# Side-chain preferences of a minibinder against a nucleoside 2-deoxyribosyltransferase

A tyrosine on a helix, beside a short hydrophobic strand, marks the binding site on this nucleoside 2-deoxyribosyltransferase from Pseudomonadota. The binder is a 74-residue minibinder. All structures and binding changes described here are computed predictions, not laboratory measurements.

Target sequence: MHIPRRGFGPFAHSHWAIKDANLFKVLLAEWREPVRLPVVFQLDSPQRVRPNLLSAMMPFAGFDAVWGAIQRAATSNGMESGRADNRWDHPAIIQDVVALIDQAAIVVCDCTGKNANVFYEMGIAHALGKEVIIITQNPIDIPFDIAHLRHIRYLGNEQGVRQLEADLADRIAALRAFALP

Starting binder: QRPPLFTQEDAAEVIRENGLEELLATFPPDQPPIILVIQKGEVMVVPFPDISEEQRRILARLKELVEERIRRKQ

In the starting design, which is the initial lead, the binder's first strand (I34 to Q39) pairs with the target backbone at V39, F41 and L43. Binder loops on either side rest against the tyrosine, target Y120.

## 1. Mutant V37L

With V37L, the binder is predicted to bind the target much as before. This first-strand position gives up contact with target L43 and reaches F41 and L128 instead, while binder M44 loses target A127. The exchange of hydrophobic contacts appears even, and the starting design remains the lead.

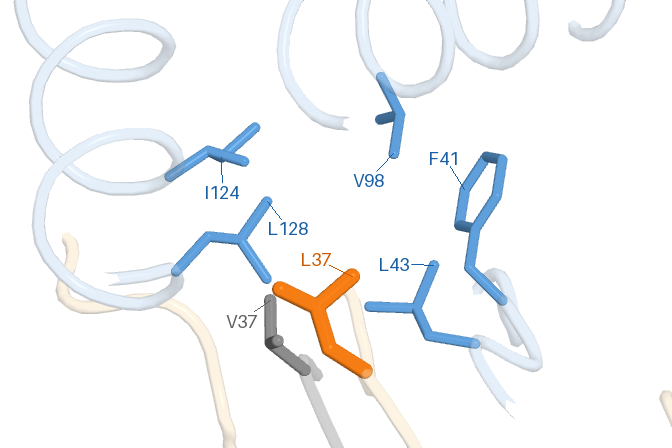
V37L near target F41, L43 and L128, with the old side chain gray, the new one orange and target residues blue. Only one of the repeated predictions is pictured each time, with dashes for its possible hydrogen bonds; the text counts only contacts that most of the models share.

## 2. Mutant V37L/Q39R

V37L and Q39R together modify the binder, and its predicted affinity rises. Binder L37 again meets target F41 and L128. At the strand's end, arginine retains the glutamine's contact with target L43 and adds a salt bridge to D102. Since V37L alone is neutral, the new charge pair probably supplies the gain. Both substitutions enter the current lead.

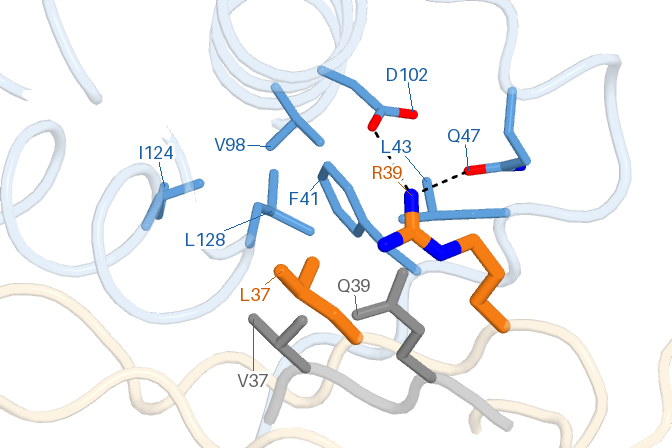
V37L and Q39R with target F41, L43, D102 and L128.

## 3. Mutant L36V/I38L

Introduced into the binder, L36V and I38L lower the computed affinity. The original residues hydrogen-bond, backbone to backbone, with target V39, F41 and L43. In the mutant's shifted pose, binder V36 only grazes target F41, and binder L38 lies against target L128. Disrupted strand pairing is the likely cost, although neither substitution can be singled out. The pair is dropped.

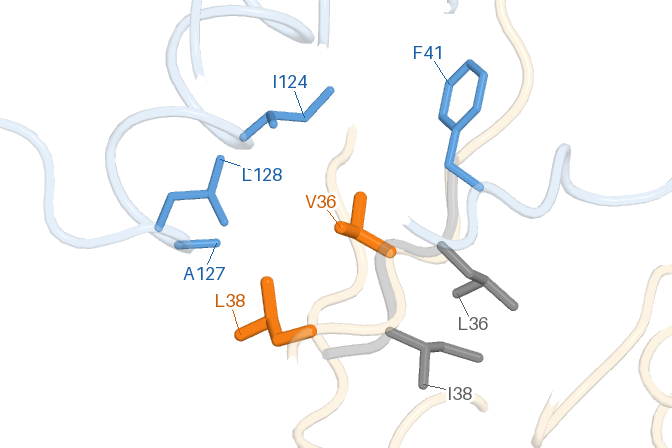
L36V and I38L near target F41 and L128, with the earlier binder overlaid on the new pose.

## 4. Mutant A11G/I38F

With A11G and I38F, the binder is expected to bind far less avidly. No reliable pose emerges, so the new contacts are unknown. Glycine may loosen the first helix, where alanine brushes target V40, and phenylalanine may crowd the paired strand beside target Q42. Neither is kept.

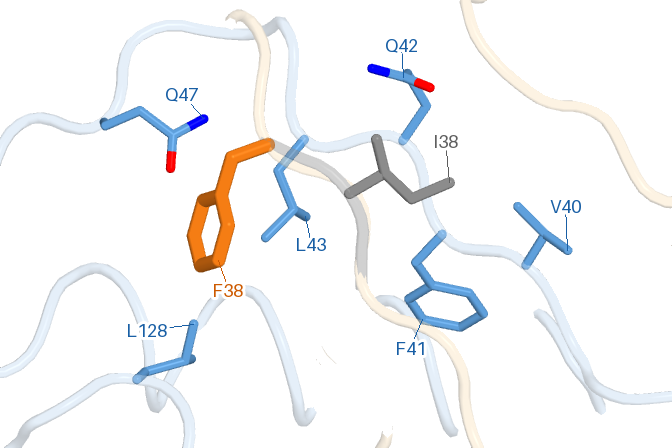
I38F near target V40, F41 and Q42, with the mutant overlaid on the earlier pose.

## 5. Mutant P29D/F48Y

After the loop substitutions P29D and F48Y, predicted affinity holds steady. Binder position 29 remains at the margin of target R36. Tyrosine keeps an aromatic ring against target Y120 and also touches A116 and F119, without evident benefit. The current lead stands.

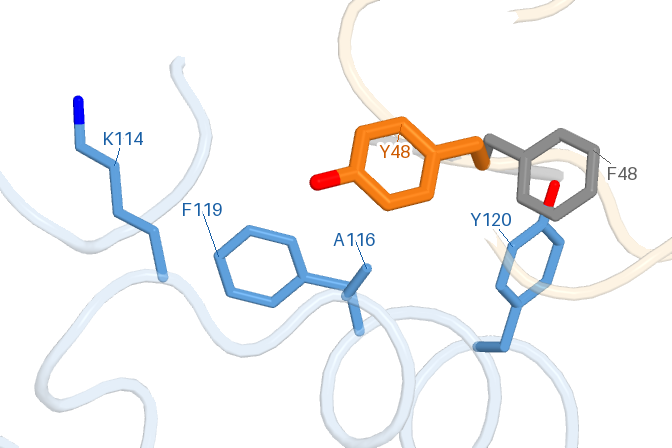
F48Y with target A116, F119 and Y120.

## 6. Mutant L5H/I35V

L5H and I35V give a modelled affinity that is essentially conserved. Binder position 5, in the N-terminal loop, makes only glancing contact in either form. In the strand, the shorter valine keeps target Y120 and trades W88 for F41, suggesting that either branched hydrophobic residue suits this aromatic patch. Neither substitution is adopted.

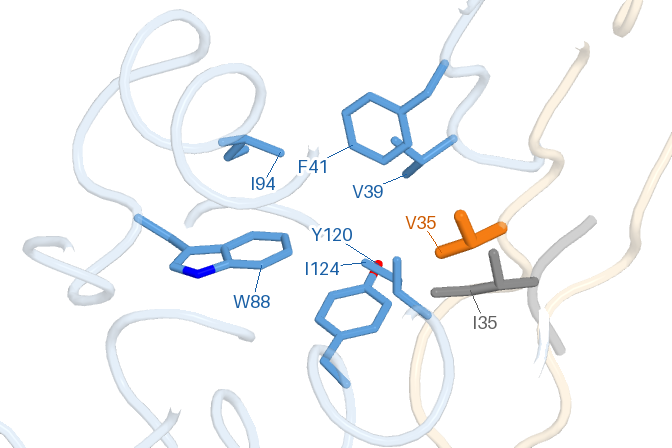
I35V among target F41, W88 and Y120.

## 7. Mutant I38V

With I38V, the binder is expected to bind about as tightly as the current lead. Valine preserves the backbone pairing with target F41 and L43 and still rests on Q42, to which it adds a backbone hydrogen bond. Like isoleucine, it is β-branched and favors strands, which plausibly explains the tolerance. The lead retains isoleucine.

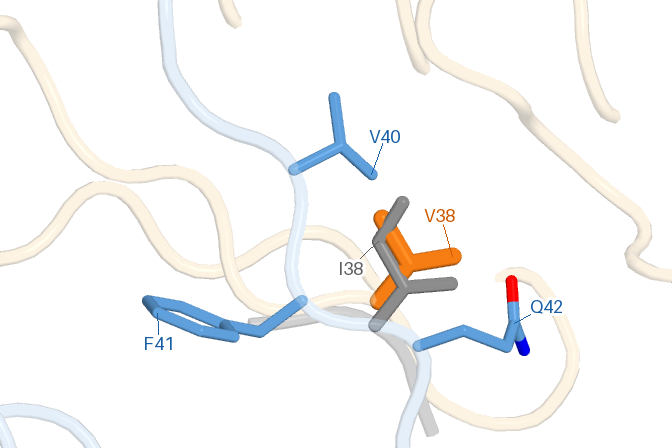
I38V beside target V40, F41 and Q42.

## 8. Mutant P33F

P33F alters the loop before the first strand, and computed affinity stays about level. Phenylalanine keeps the proline's contact with target V39 and its backbone hydrogen bond to Y120, while adding packing against W88 and Y120. Binder P32 loses a hydrogen bond to target R36, perhaps offsetting the gain. Proline stays.

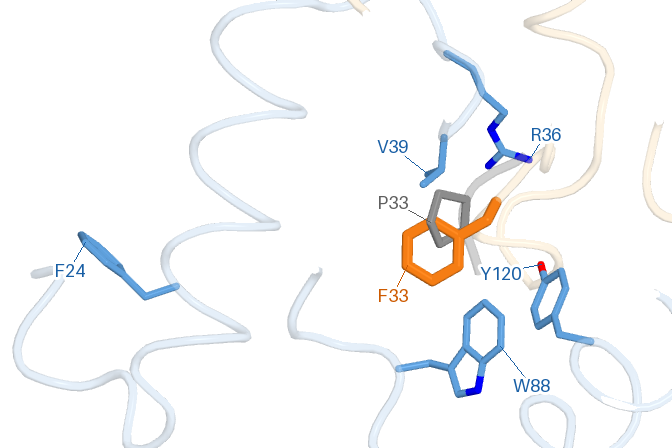
P33F with target R36, V39, W88 and Y120.

## 9. Mutant Q31R/L59A

Introduced together, Q31R and L59A improve the predicted affinity. Binder loop position 31 keeps its backbone hydrogen bond to target R36, and the arginine now lies against Y120, an aromatic partner well suited to its long, cationic side chain. Binder position 59, in the third helix, has no persistent target contact before or after. Arginine offers the more visible explanation, but its effect is not isolated. Both substitutions join the current lead.

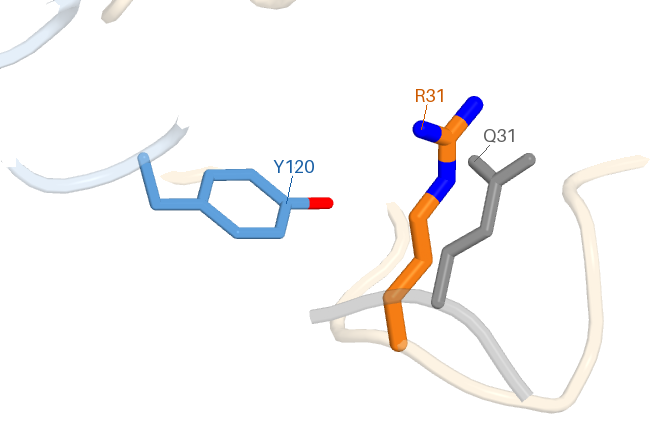
Q31R beside target Y120, with the earlier binder overlaid on the new pose.

## 10. Mutant E13Y

With E13Y, the binder is expected to bind much as before. Neither glutamate nor tyrosine at this first-helix position engages the target consistently. New contacts elsewhere, from binder E21 to target V35 and binder K40 to target P46, bring no clear advantage. The substitution is not retained.

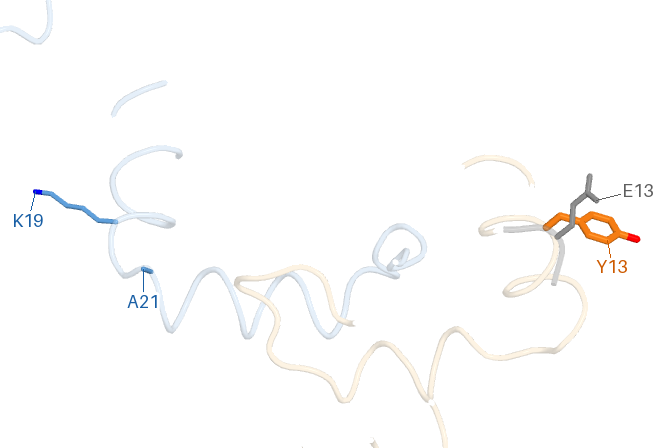
E13Y with target K19 and A21.

## 11. Mutant I38F

When I38F is made alone, predicted affinity falls sharply. The binder's isoleucine sits against target V40 and Q42 while pairing with F41 and L43, whereas phenylalanine yields no dependable pose. Given that valine is tolerated, a bulky ring without β-branching probably fits this strand position poorly. I38F could thus account for the A11G/I38F result by itself, and it is discarded.

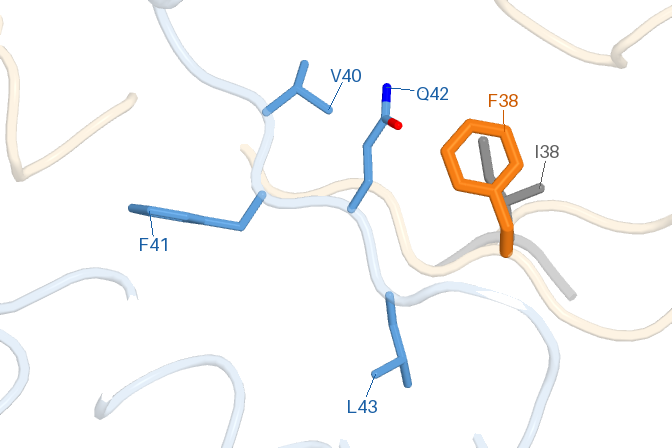
I38F near target V40, F41, Q42 and L43.

## 12. Mutant A11L

A11L gives the binder a higher computed affinity. From the first helix, alanine only skims target P38 and V40, whereas leucine packs against P38, V39 and V40. Binder L24 and P33 also gain contact with target P38. Fuller burial of this hydrophobic stretch apparently outweighs the loss of backbone hydrogen bonds from binder F27, P28 and R31 to target R36. A11L is carried into the current lead.

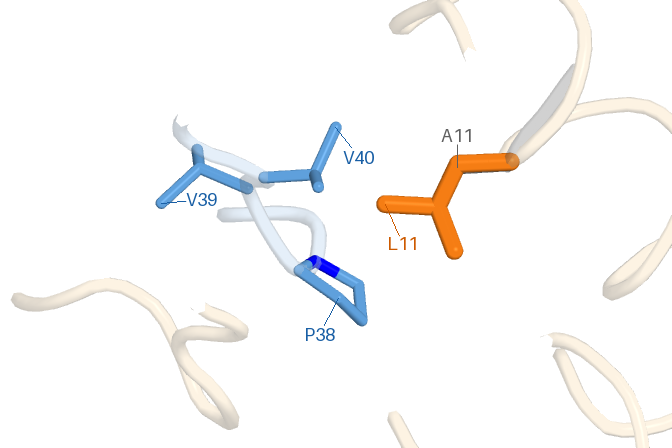
A11L with target P38, V39 and V40, the earlier binder overlaid on the new pose.

## 13. Mutant P32G/D50E

With P32G and D50E, the binder is predicted to bind less avidly. Glycine keeps the backbone hydrogen bond to target Y120 but loses the proline's packing on V39, and binder R31 leaves the tyrosine. In the loop after the second strand, glutamate retains only part of the aspartate's contacts with target P143, F144 and D145. Added flexibility at either site could be responsible, and both substitutions are set aside.

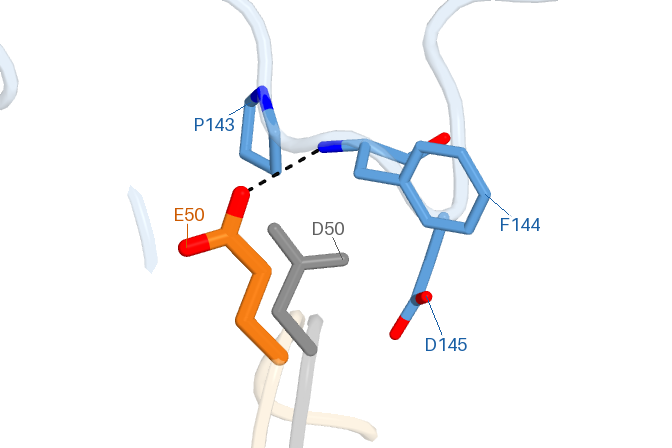
D50E beside target P143, F144 and D145.

## 14. Mutant M44E/F48L

M44E and F48L are made together, and modelled affinity drops steeply. In the second strand, methionine lightly touches target A127 and L128, while glutamate makes no stable contact. Leucine keeps target Y120 but loses the phenylalanine's contacts with A116 and F119. A charge beside a hydrophobic surface, reduced loop packing, or both may explain the decline. The lead is unchanged.

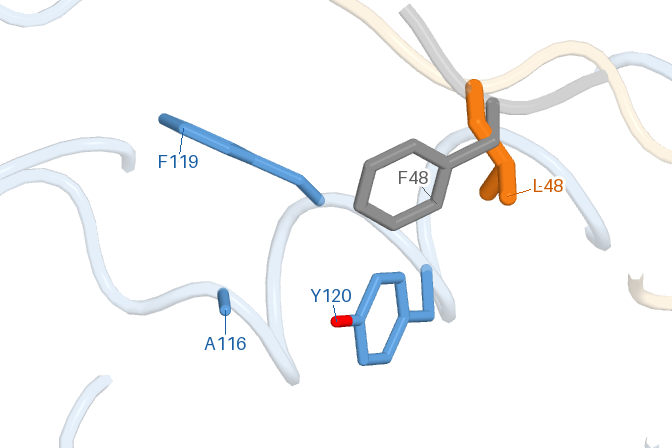
F48L with target A116, F119 and Y120.

## 15. Mutant P33V

Introduced into the binder, P33V severely compromises the predicted affinity. Proline lies along target R36, L37 and P38 and hydrogen-bonds through its backbone to Y120. Valine holds none of these contacts, and the pose moves. Because phenylalanine is tolerated in an earlier lead, proline itself may not be essential; β-branching may instead disfavor the loop shape needed here. P33V is not kept.

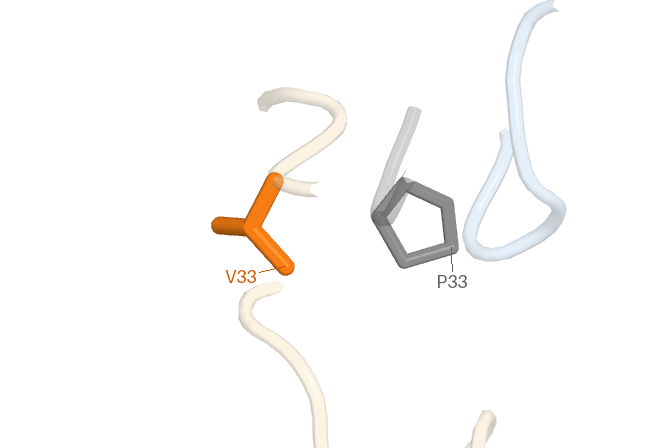
P33V with the earlier binder overlaid on the new pose, no target residue being near enough to draw.

## 16. Mutant F48H/D50N

With F48H and D50N, the binder is predicted to bind about as well as the current lead. Histidine retains only target Y120, and asparagine leaves target P143 to D145 for a faint contact with A116. Removing the like-charge approach to target D145 may compensate, as may a new hydrogen bond from binder R31 to target N117. Histidine loses the same contacts as leucine, so those losses alone seem insufficient to explain M44E/F48L. The lead stands.

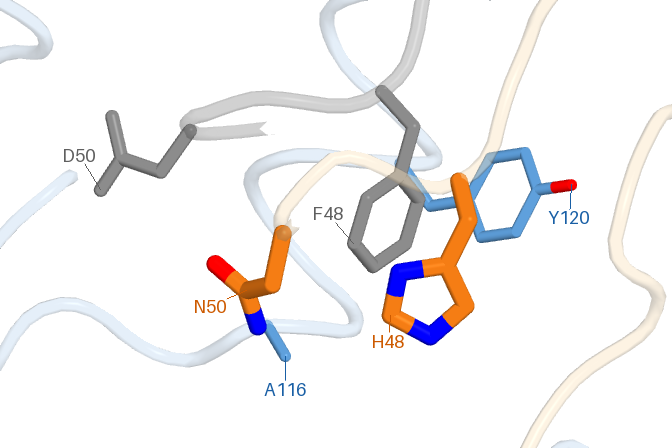
F48H and D50N near target A116 and Y120, with the earlier binder overlaid on the new pose.

## 17. Mutant R2Q/P47A

Following R2Q and P47A, computed affinity falls. Binder position 2, near the N-terminus, has no lasting target contact in either form. Loop residue P47 of the binder packs against target G123, whereas alanine just brushes Y120. Losing a rigid ring over the small glycine is a plausible cause, although R2Q may contribute. Neither is retained.

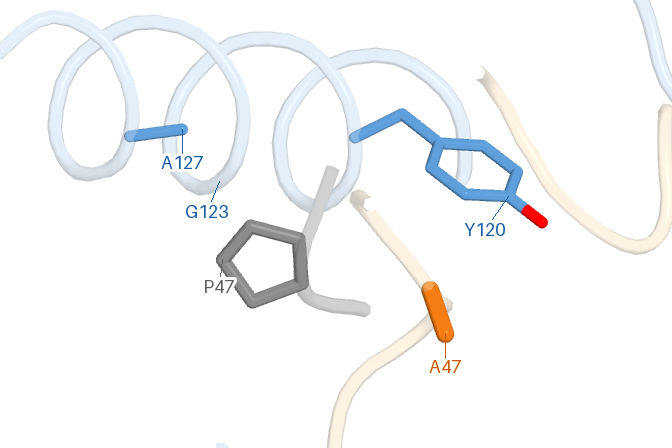
P47A near target Y120, G123 and A127.

## 18. Mutant P33V/D50E

P33V combined with D50E gives a much lower predicted affinity. Both loop positions lose their steady contacts, valine with target R36 to P38 and Y120, and glutamate with target P143 to D145. P33V alone causes a large drop, so the role of D50E remains unresolved. The pair is discarded.

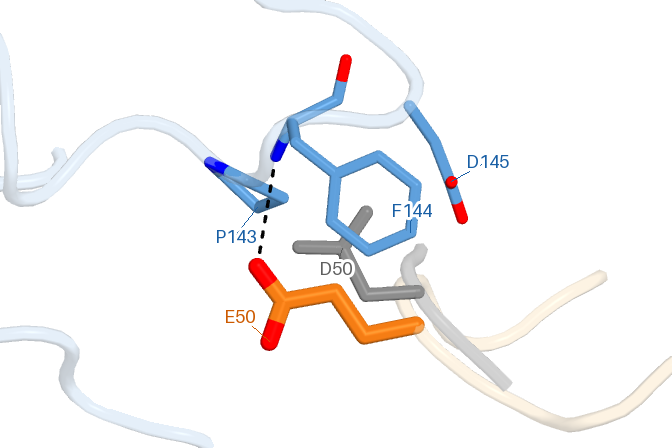
D50E with target P143, F144 and D145.

## Final design and target preferences

The best design is mutant 12, carrying A11L, Q31R, V37L, Q39R and L59A. Its interface is modelled with confidence, and it is predicted to bind far better than the starting design.

Final binder: QRPPLFTQEDLAEVIRENGLEELLATFPPDRPPIILLIRKGEVMVVPFPDISEEQRRIAARLKELVEERIRRKQ

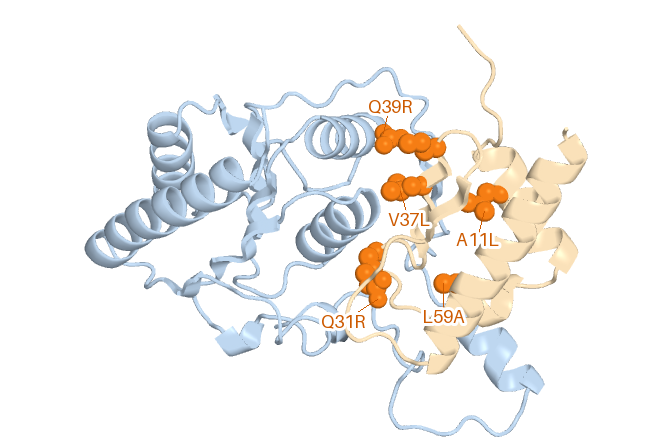
The final complex, with the target pale blue, the binder pale orange and side chains that differ from the start as orange spheres.

The predictions favor a hydrophobic binder strand, at positions 34 to 38, paired with the backbone of target V39, F41 and L43. Binder position 38 suits isoleucine or valine, and positions 35 and 37 accept modest changes in hydrophobic size. Leucine at binder position 11 covers target P38 to V40, and arginine at binder position 39 pairs with target D102.

Around target Y120, the predictions favor proline or phenylalanine at binder position 33 and accept phenylalanine, tyrosine or histidine at 48. Arginine at 31 and the prolines at 32 and 47 also appear useful, although each is assessed only alongside a second substitution.

The clearest binder substitutions to avoid are I38F and P33V, each predicted to weaken binding greatly on its own. The pairs M44E/F48L and L36V/I38L are also disfavored, the latter apparently because it disturbs the strand pairing at the center of the interface.